The target is a bacterial DUF3175 domain-containing protein, possibly just one domain of it.

Target sequence: MEHDVFKKGSPTAIARSLKRSAEHSHRRKSDPYRSAMSMLVFYINRAGRNLTAARKRKLEAAKGELRRAFGREPG

Starting minibinder, 85 residues: QNARELKQRIISELRSLVAFVSSLIRRASPETARRLRSIREDFEDLVGAVEEREDLEELEKYRRQVAEVLENSRSEAIRLFRNDQ

Here is the predicted structure of the unmutated complex.
Amino acid sequence: MEHDVFKKGSPTAIARSLKRSAEHSHRRKSDPYRSAMSMLVFYINRAGRNLTAARKRKLEAAKGELRRAFGREPG
Amino acid sequence: QNARELKQRIISELRSLVAFVSSLIRRASPETARRLRSIREDFEDLVGAVEEREDLEELEKYRRQVAEVLENSRSEAIRLFRNDQ
């Protein structure tokens, strides 16, 4: 679930990859949704000003797609 | 120190930011309020993620990452609100 996940070409592709990674990581303690979402939020924050506006918009859209992939309400 | 106390401390900090951003939302234009709600939603998701953690080592890692997000997001929320005024 490294940098390559966050560089996928579309918000949907990013969300699906995060979902797969969270589900395959298999941690006894966590809901995969919470794990995947926190990684995305932390990544956007860490990348900060180094993201182009286009990349930031794509990553923000990926949050909604991730919620949809896990059956949660879109944000 | 125990994991429960650390968890509560982290959640308290997150909820404090949620309350702060909520106060800005009430005074913001519709467009700025939408952007501030997105920030608030991020922190509500983080609260959920922290609540699920029971392991002290994982909570310590979360604490560091949360501290970074809190500082940056507080600054961003303030910037958005000032530009709206």
């Amino acid at each position: 679930m490294e940098h390559d996940v966050f560089k996928k070409g579309s918000p949907t592709a990013i969300a699906r990859s995060l979902k797969r990674s969270a589900e395959h990581s298999h941690r006894r303690k966590s809901d995969p949704y919470r794990s995947a979402m926190s990684m995305l939020v932390f990544y956007i924050n860490r990348a900060g000003r180094n993201l182009t506006a286009a990349r930031k918009r794509k990553l923000e859209a990926a949050k909604g797609e991730l919620r949809r992939a896990f059956g949660r309400e879109p944000g | 120190q125990n994991a429960r106390e650390l968890k509560q401390r982290i959640i308290s900090e997150l909820r404090s930011l949620v309350a702060f951003v909520s106060s800005l939302i009430r005074r913001a234009s519709p467009e700025t309020a939408r952007r501030l709600r997105s920030i608030r939603e991020d922190f509500e998701d983080l609260v959920g993620a922290v609540e699920e953690r029971e392991d002290l080592e994982e909570l310590e890692k979360y604490r560091r990452q949360v501290a970074e997000v809190l500082e940056n997001s507080r600054s961003e929320a303030i910037r958005l609100f000032r530009n709206d005024q």

All structures and binding outcomes here are computer predictions, not measurements.

## Step 1: E58→D / Y62→N / N72→Y

E58→D / Y62→N / N72→Y was expected to reduce affinity sharply relative to the starting design, which remained the running best. In the binder's third helix, E58 had formed a salt bridge with target R27, Y62 had hydrogen-bonded to target S38 and leaned against target F42, and N72 had hydrogen-bonded to target N45. The variant could not be placed reliably on the target, and no single replacement could be blamed.

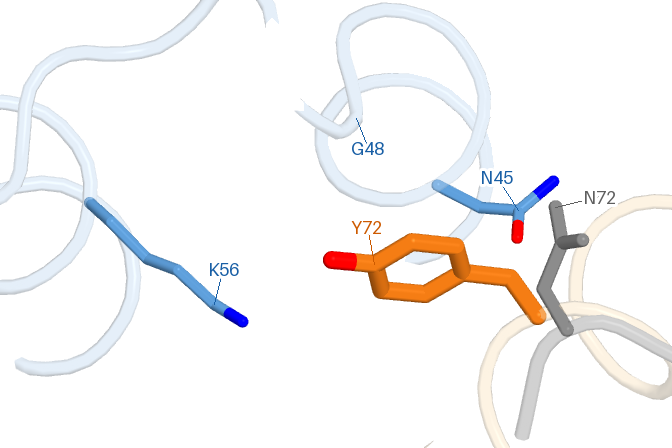
N72→Y laid onto the earlier pose near target N45, G48 and K56, with the old side chain gray, the new one orange and target residues blue. In every panel, a dashed line is a polar contact in that particular model; the discussion ignores those that don't recur across predictions.

## Step 2: E41→D / E68→L

E41→D / E68→L was predicted to be tolerated, with no gain, and was not kept. Shortening binder E41, in the second helix, cost its salt bridge to target R67 and its contact with target G75. Leucine at 68, in the third helix, gave up a salt bridge to target R46. Binder Q65 picked up a hydrogen bond to that arginine, which may have partly compensated.

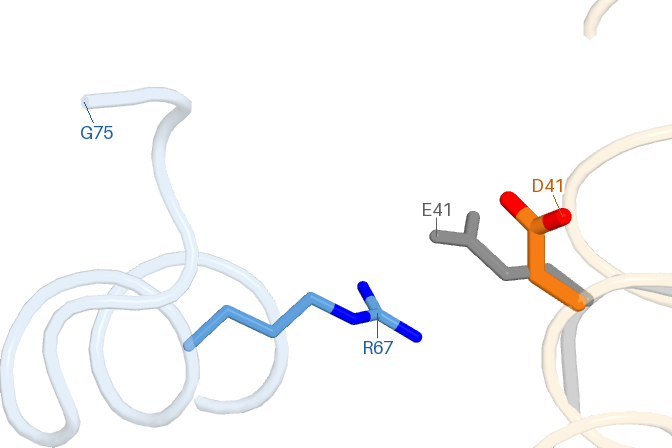
E41→D beside target R67 and G75.

## Step 3: L46→F / A49→L / E52→D

L46→F / A49→L / E52→D gave a much poorer predicted binder, and was dropped. Along the second helix, binder L46 had rested against target S38, V41 and F42, A49 against target R34, and E52 had hydrogen-bonded to the backbone of target D31. No dependable binding mode emerged. The larger side chains may have crowded the target helix, or the aspartate may have been too short.

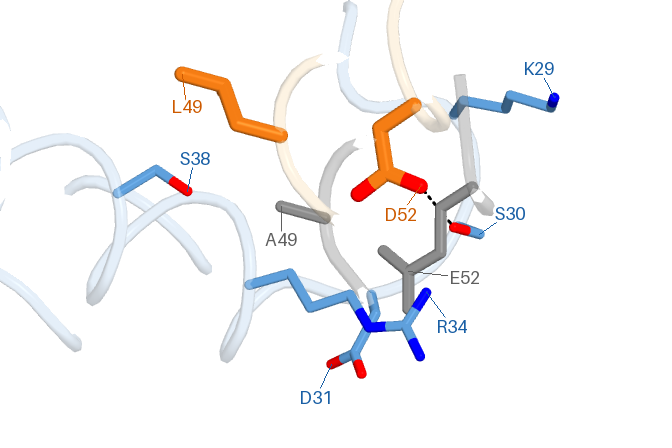
E52→D and A49→L near target S30, D31, R34 and S38.

## Step 4: L46→I / E52→H

L46→I / E52→H was expected to leave affinity about the same, so the running best stood. Isoleucine kept only the contact with target F42, while histidine lost the backbone hydrogen bond and merely grazed target S30 and D31. Removing a negative charge from beside D31 may have offset those losses.

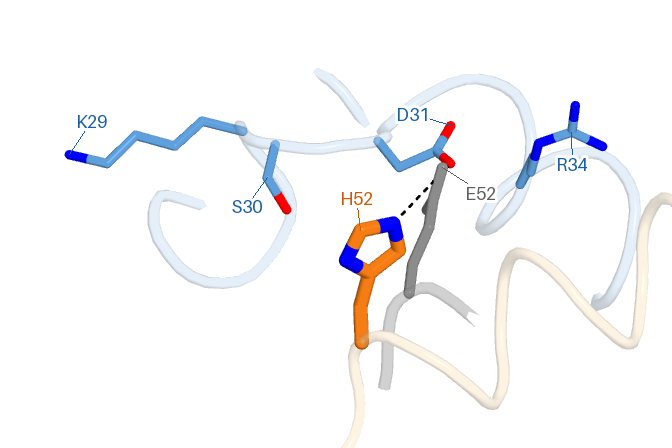
E52→H near target K29, S30, D31 and R34.

## Step 5: D42→V / E58→W

D42→V / E58→W was predicted to be severely damaging and was discarded. Binder D42, in the second helix, had touched target V41 and paired with target K63, while E58 had paired with target R27. Both replacements exchanged an acid for a hydrophobic group facing a positive charge, a plausible reason why the modelled complex became unreliable.

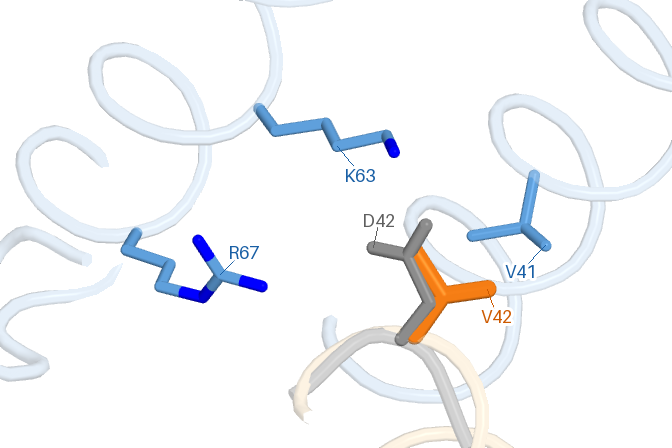
D42→V laid onto the earlier pose, near target V41, K63 and R67.

## Step 6: D42→F / Y62→L

D42→F / Y62→L was expected to hurt badly, leaving the running best in place. Phenylalanine could not reproduce the salt bridge to target K63, and leucine lacked both the hydroxyl that had reached target S38 and the ring that had met target F42. With no trustworthy pose, the two effects could not be separated.

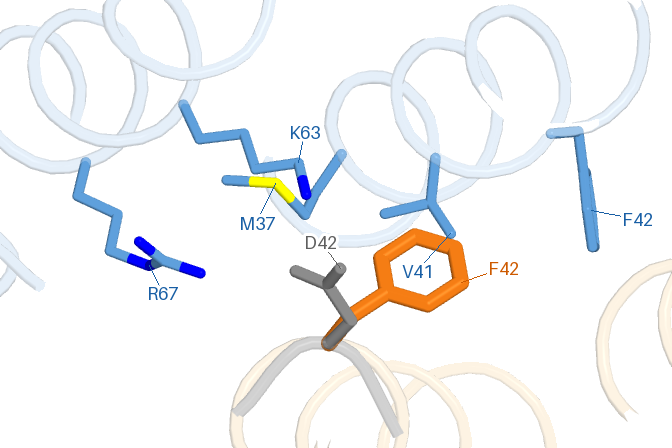
D42→F laid onto the earlier pose, among target M37, V41, F42, K63 and R67.

## Step 7: D45→S / E52→P / Q65→V

With D45→S / E52→P / Q65→V, a large drop in affinity was expected, and none of the replacements was retained. Binder D45, in the second helix, had formed salt bridges with target R34 and R67, hydrogen-bonded to target Y33 and touched target M37. Q65, in the third helix, had lain against target F42. The variant's placement was too uncertain to read. Proline may have distorted the end of the second helix, but it was not tested alone.

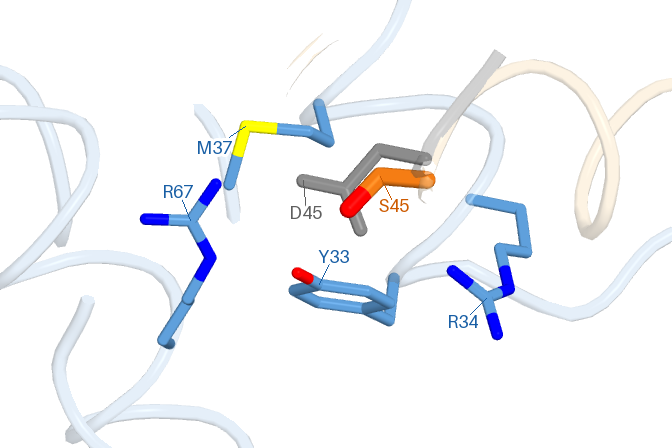
D45→S laid onto the earlier pose, near target Y33, R34, M37 and R67.

## Step 8: V69→K

V69→K on its own made a far poorer predicted binder and was rejected. Binder V69, in the third helix, had nestled against target F42 and N45, and with lysine the model found no convincing complex. A long, charged side chain probably suited neither this snug site nor the nearby positive charge of target R46.

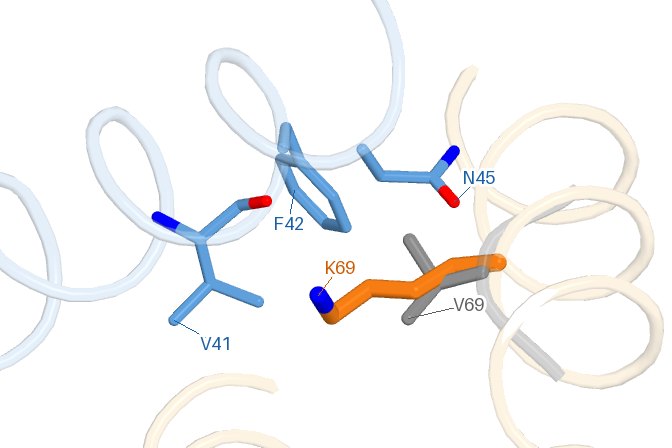
V69→K laid onto the earlier pose, beside target V41, F42 and N45.

## Step 9: R53→E

R53→E was expected to enhance affinity, and it became the running best. In the loop after the binder's second helix, arginine had only brushed target S30. Glutamate formed salt bridges with target R27 and K29, while binder E58 lost its own bridge to R27 but stayed in contact. The charge reversal apparently gave this basic target loop a complementary partner.

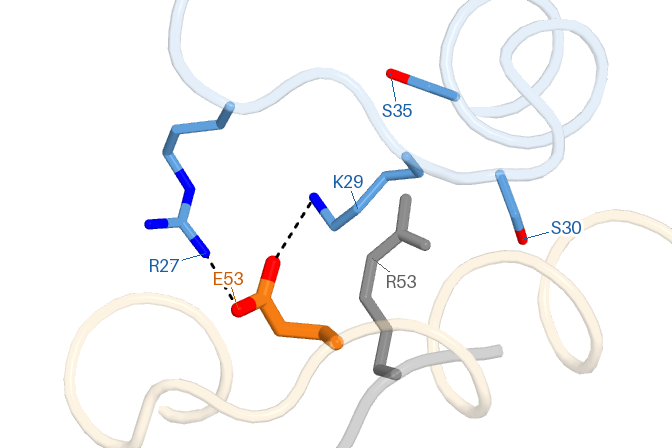
R53→E near target R27, K29, S30 and S35.

## Step 10: E68→I

E68→I was predicted to be strongly damaging to the new running best and was not adopted. The salt bridge to target R46 vanished, and isoleucine made no lasting contact in return. Farther away, binder D45 lost its bridge to target R67, and E53 its bridge to target K29. Since leucine at 68 had been tolerated in step 2, the missing charge alone did not explain so large a drop.

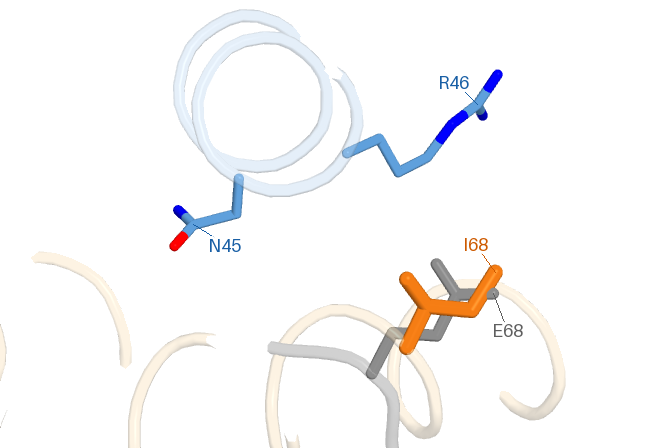
E68→I beside target N45 and R46.

## Step 11: D45→L / G48→E

D45→L / G48→E was expected to help, and both replacements were carried forward. Leucine surrendered the aspartate's polar bonds to target Y33, R34 and R67 and settled against target M37 and S38. A helical turn away, glutamate lay along target R34, which glycine had hardly reached. Binder E52 gained a salt bridge to R34, although E41 lost its bridge to target R67.

Nonpolar contact with the methionine, a new partner for R34 and a steadier helix without glycine could each have contributed.

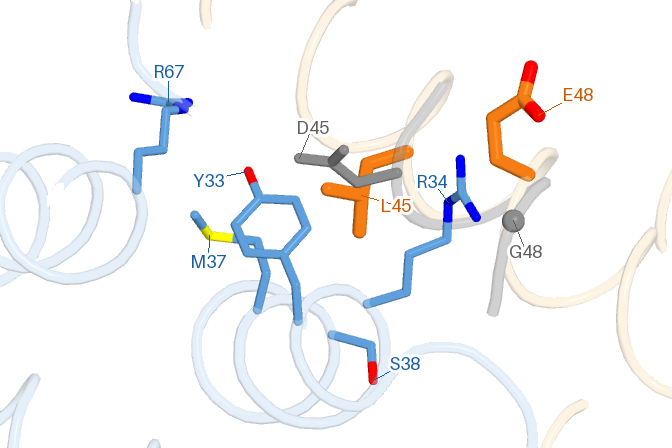
D45→L and G48→E facing target Y33, R34, M37, S38 and R67.

## Step 12: L45→N / E68→A

L45→N / E68→A was predicted to be roughly neutral, and the running best did not change. Asparagine still touched target M37 but no longer S38, and alanine scarcely reached target R46. Binder E41 recovered its salt bridge to target R67, perhaps balancing the losses. Neither leucine at 45 nor an acid at 68 appeared indispensable here.

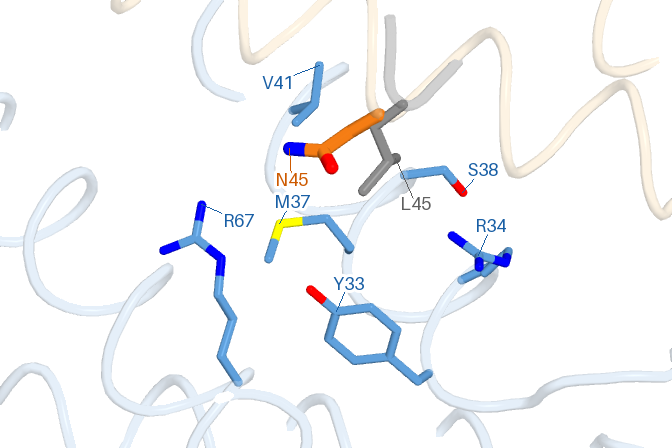
L45→N near target Y33, R34, M37, S38, V41 and R67.

## Step 13: D42→Q

The single replacement D42→Q was expected to reduce affinity drastically and was set aside. The aspartate had touched target V41, hydrogen-bonded to target N45 and formed a salt bridge with target K63. Glutamine, polar but longer and uncharged, yielded no credible pose. This suggested that a short acid facing K63 mattered more than any repulsion from nearby target E60, consistent with steps 5 and 6.

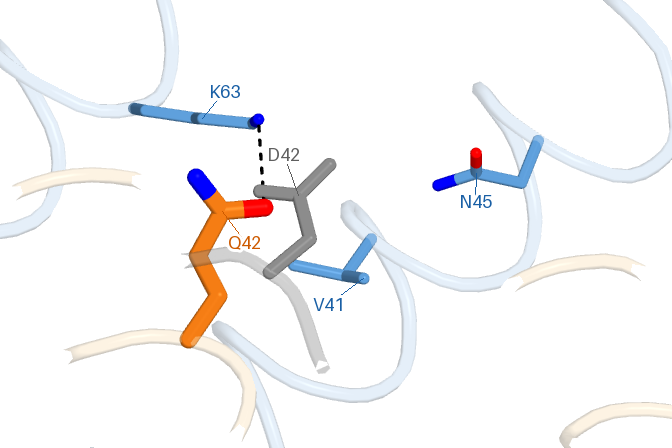
D42→Q near target V41, N45 and K63.

## Step 14: E41→Q / F43→A / E51→L

E41→Q / F43→A / E51→L produced a better predicted binder, which took over as the running best. All three sites lay in the second helix. Binder E41 had by then no persistent target contact, whereas glutamine hydrogen-bonded to target R67. F43 had only skimmed target N45, and neither A43 nor either residue at 51 engaged the target steadily. Binder N72 also regained a hydrogen bond to target N45, lost in step 11. The hydrogen bonds offered a possible explanation, but effects within the binder could not be excluded.

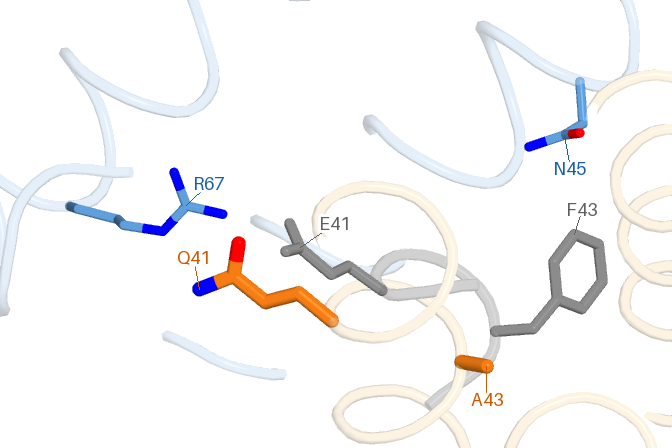
E41→Q and F43→A with target N45 and R67.

## Step 15: R74→Y

R74→Y was expected to make no real difference and was not kept. Neither side chain at this third-helix position held any contact with the target, which probably explained the indifference.

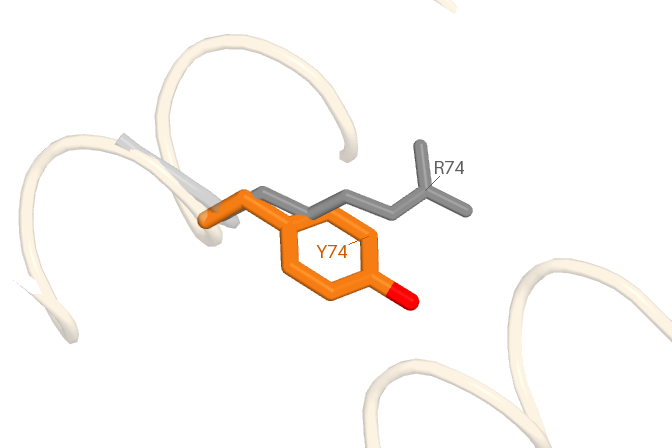
R74→Y, with no target residue close enough to be drawn.

## Step 16: Q65→E / E68→I

Q65→E / E68→I was predicted to be advantageous, and the pair joined the running best. Glutamate at binder position 65 kept the contact with target F42 and took over the salt bridge to target R46. Isoleucine at 68 now lay against target N45 and R46.

The same isoleucine had been predicted to hurt badly in step 10. Moving the acid one helical turn plausibly kept R46 paired while letting position 68 supply nonpolar contact, though other replacements had also accumulated in between.

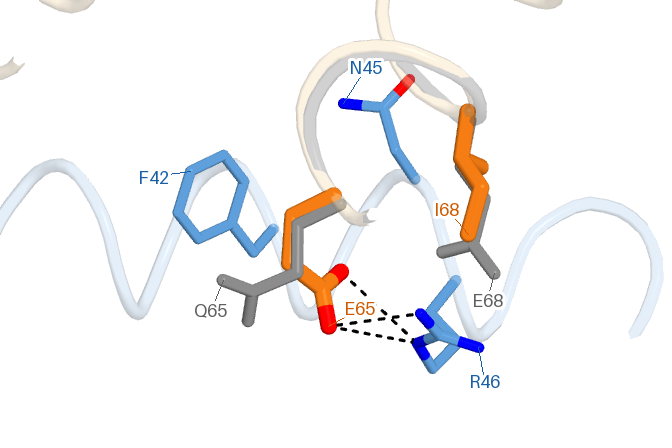
E68→I and Q65→E against target F42, N45 and R46.

## Step 17: D42→T / E65→A

A far poorer predicted binder resulted from D42→T / E65→A, so the running best was retained. The replacements removed the acids paired with target K63 and R46, and the variant had no reliable placement. Step 13 suggested that losing binder D42 could have been enough, leaving the cost of alanine at 65 unknown.

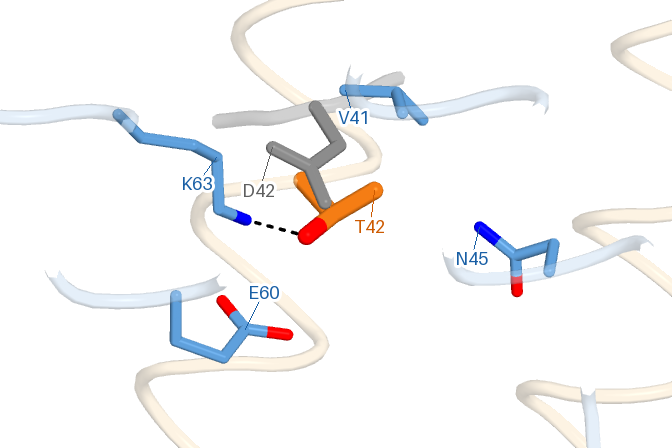
D42→T near target V41, N45, E60 and K63.

## Step 18: L46→M

L46→M was expected to reduce affinity and was not adopted. Leucine had touched target S38 and F42, while methionine reached target V41, F42 and N45. Despite some new contacts nearby, binder Q41 lost its hydrogen bond to target R67, I68 lost touch with target N45, and V69 with target F42. The longer side chain may have shifted the fit of both helices, whereas the compact isoleucine had been tolerated in step 4.

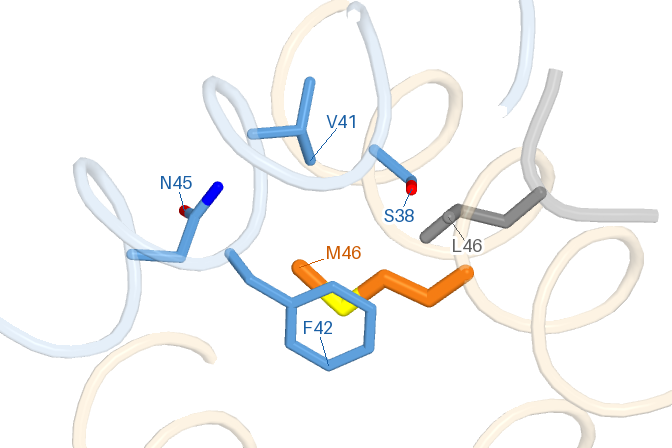
L46→M among target S38, V41, F42 and N45.

## What the predictions favor

The best design overall came from step 16 and carried E41→Q / F43→A / D45→L / G48→E / E51→L / R53→E / Q65→E / E68→I. It was a far better predicted binder than the start, with a confidently modelled interface.

Final sequence: QNARELKQRIISELRSLVAFVSSLIRRASPETARRLRSIRQDAELLVEAVLEEEDLEELEKYRREVAIVLENSRSEAIRLFRNDQ

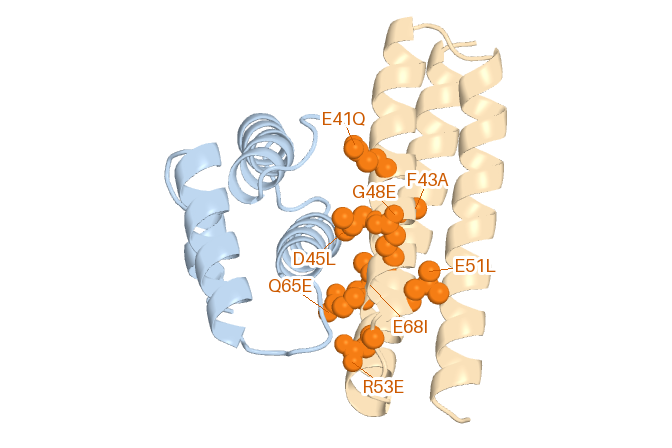
The final complex, with the target pale blue, the binder pale orange and side chains that differ from the start as orange spheres.

The predictions favored a close-fitting nonpolar patch around target F42, supplied by binder L46, Y62, V66 and V69. Compact aliphatic side chains suited positions 46 and 69. Beside this patch, binder L45 covered target Y33 and M37, although asparagine was tolerated there in one combination.

Around that center, the target's basic residues were best met by acids. The clearest cases were binder D42 facing target K63, where every variant lacking the aspartate fared badly, and binder E53 facing target R27. Binder E48 and E52 attended to target R34, and E65 paired with target R46, with I68 alongside. Neutral amides supplied hydrogen bonds, from binder Q41 to target R67 and from binder N72 to target N45.

The predictions argued against replacing binder D42, putting lysine at 69 or methionine at 46, keeping arginine at 53, and introducing isoleucine at 68 without an acid at 65. Bulkier residues at 46 and 49, proline at 52 and smaller residues at 62 also looked risky, but they were tried only alongside other replacements.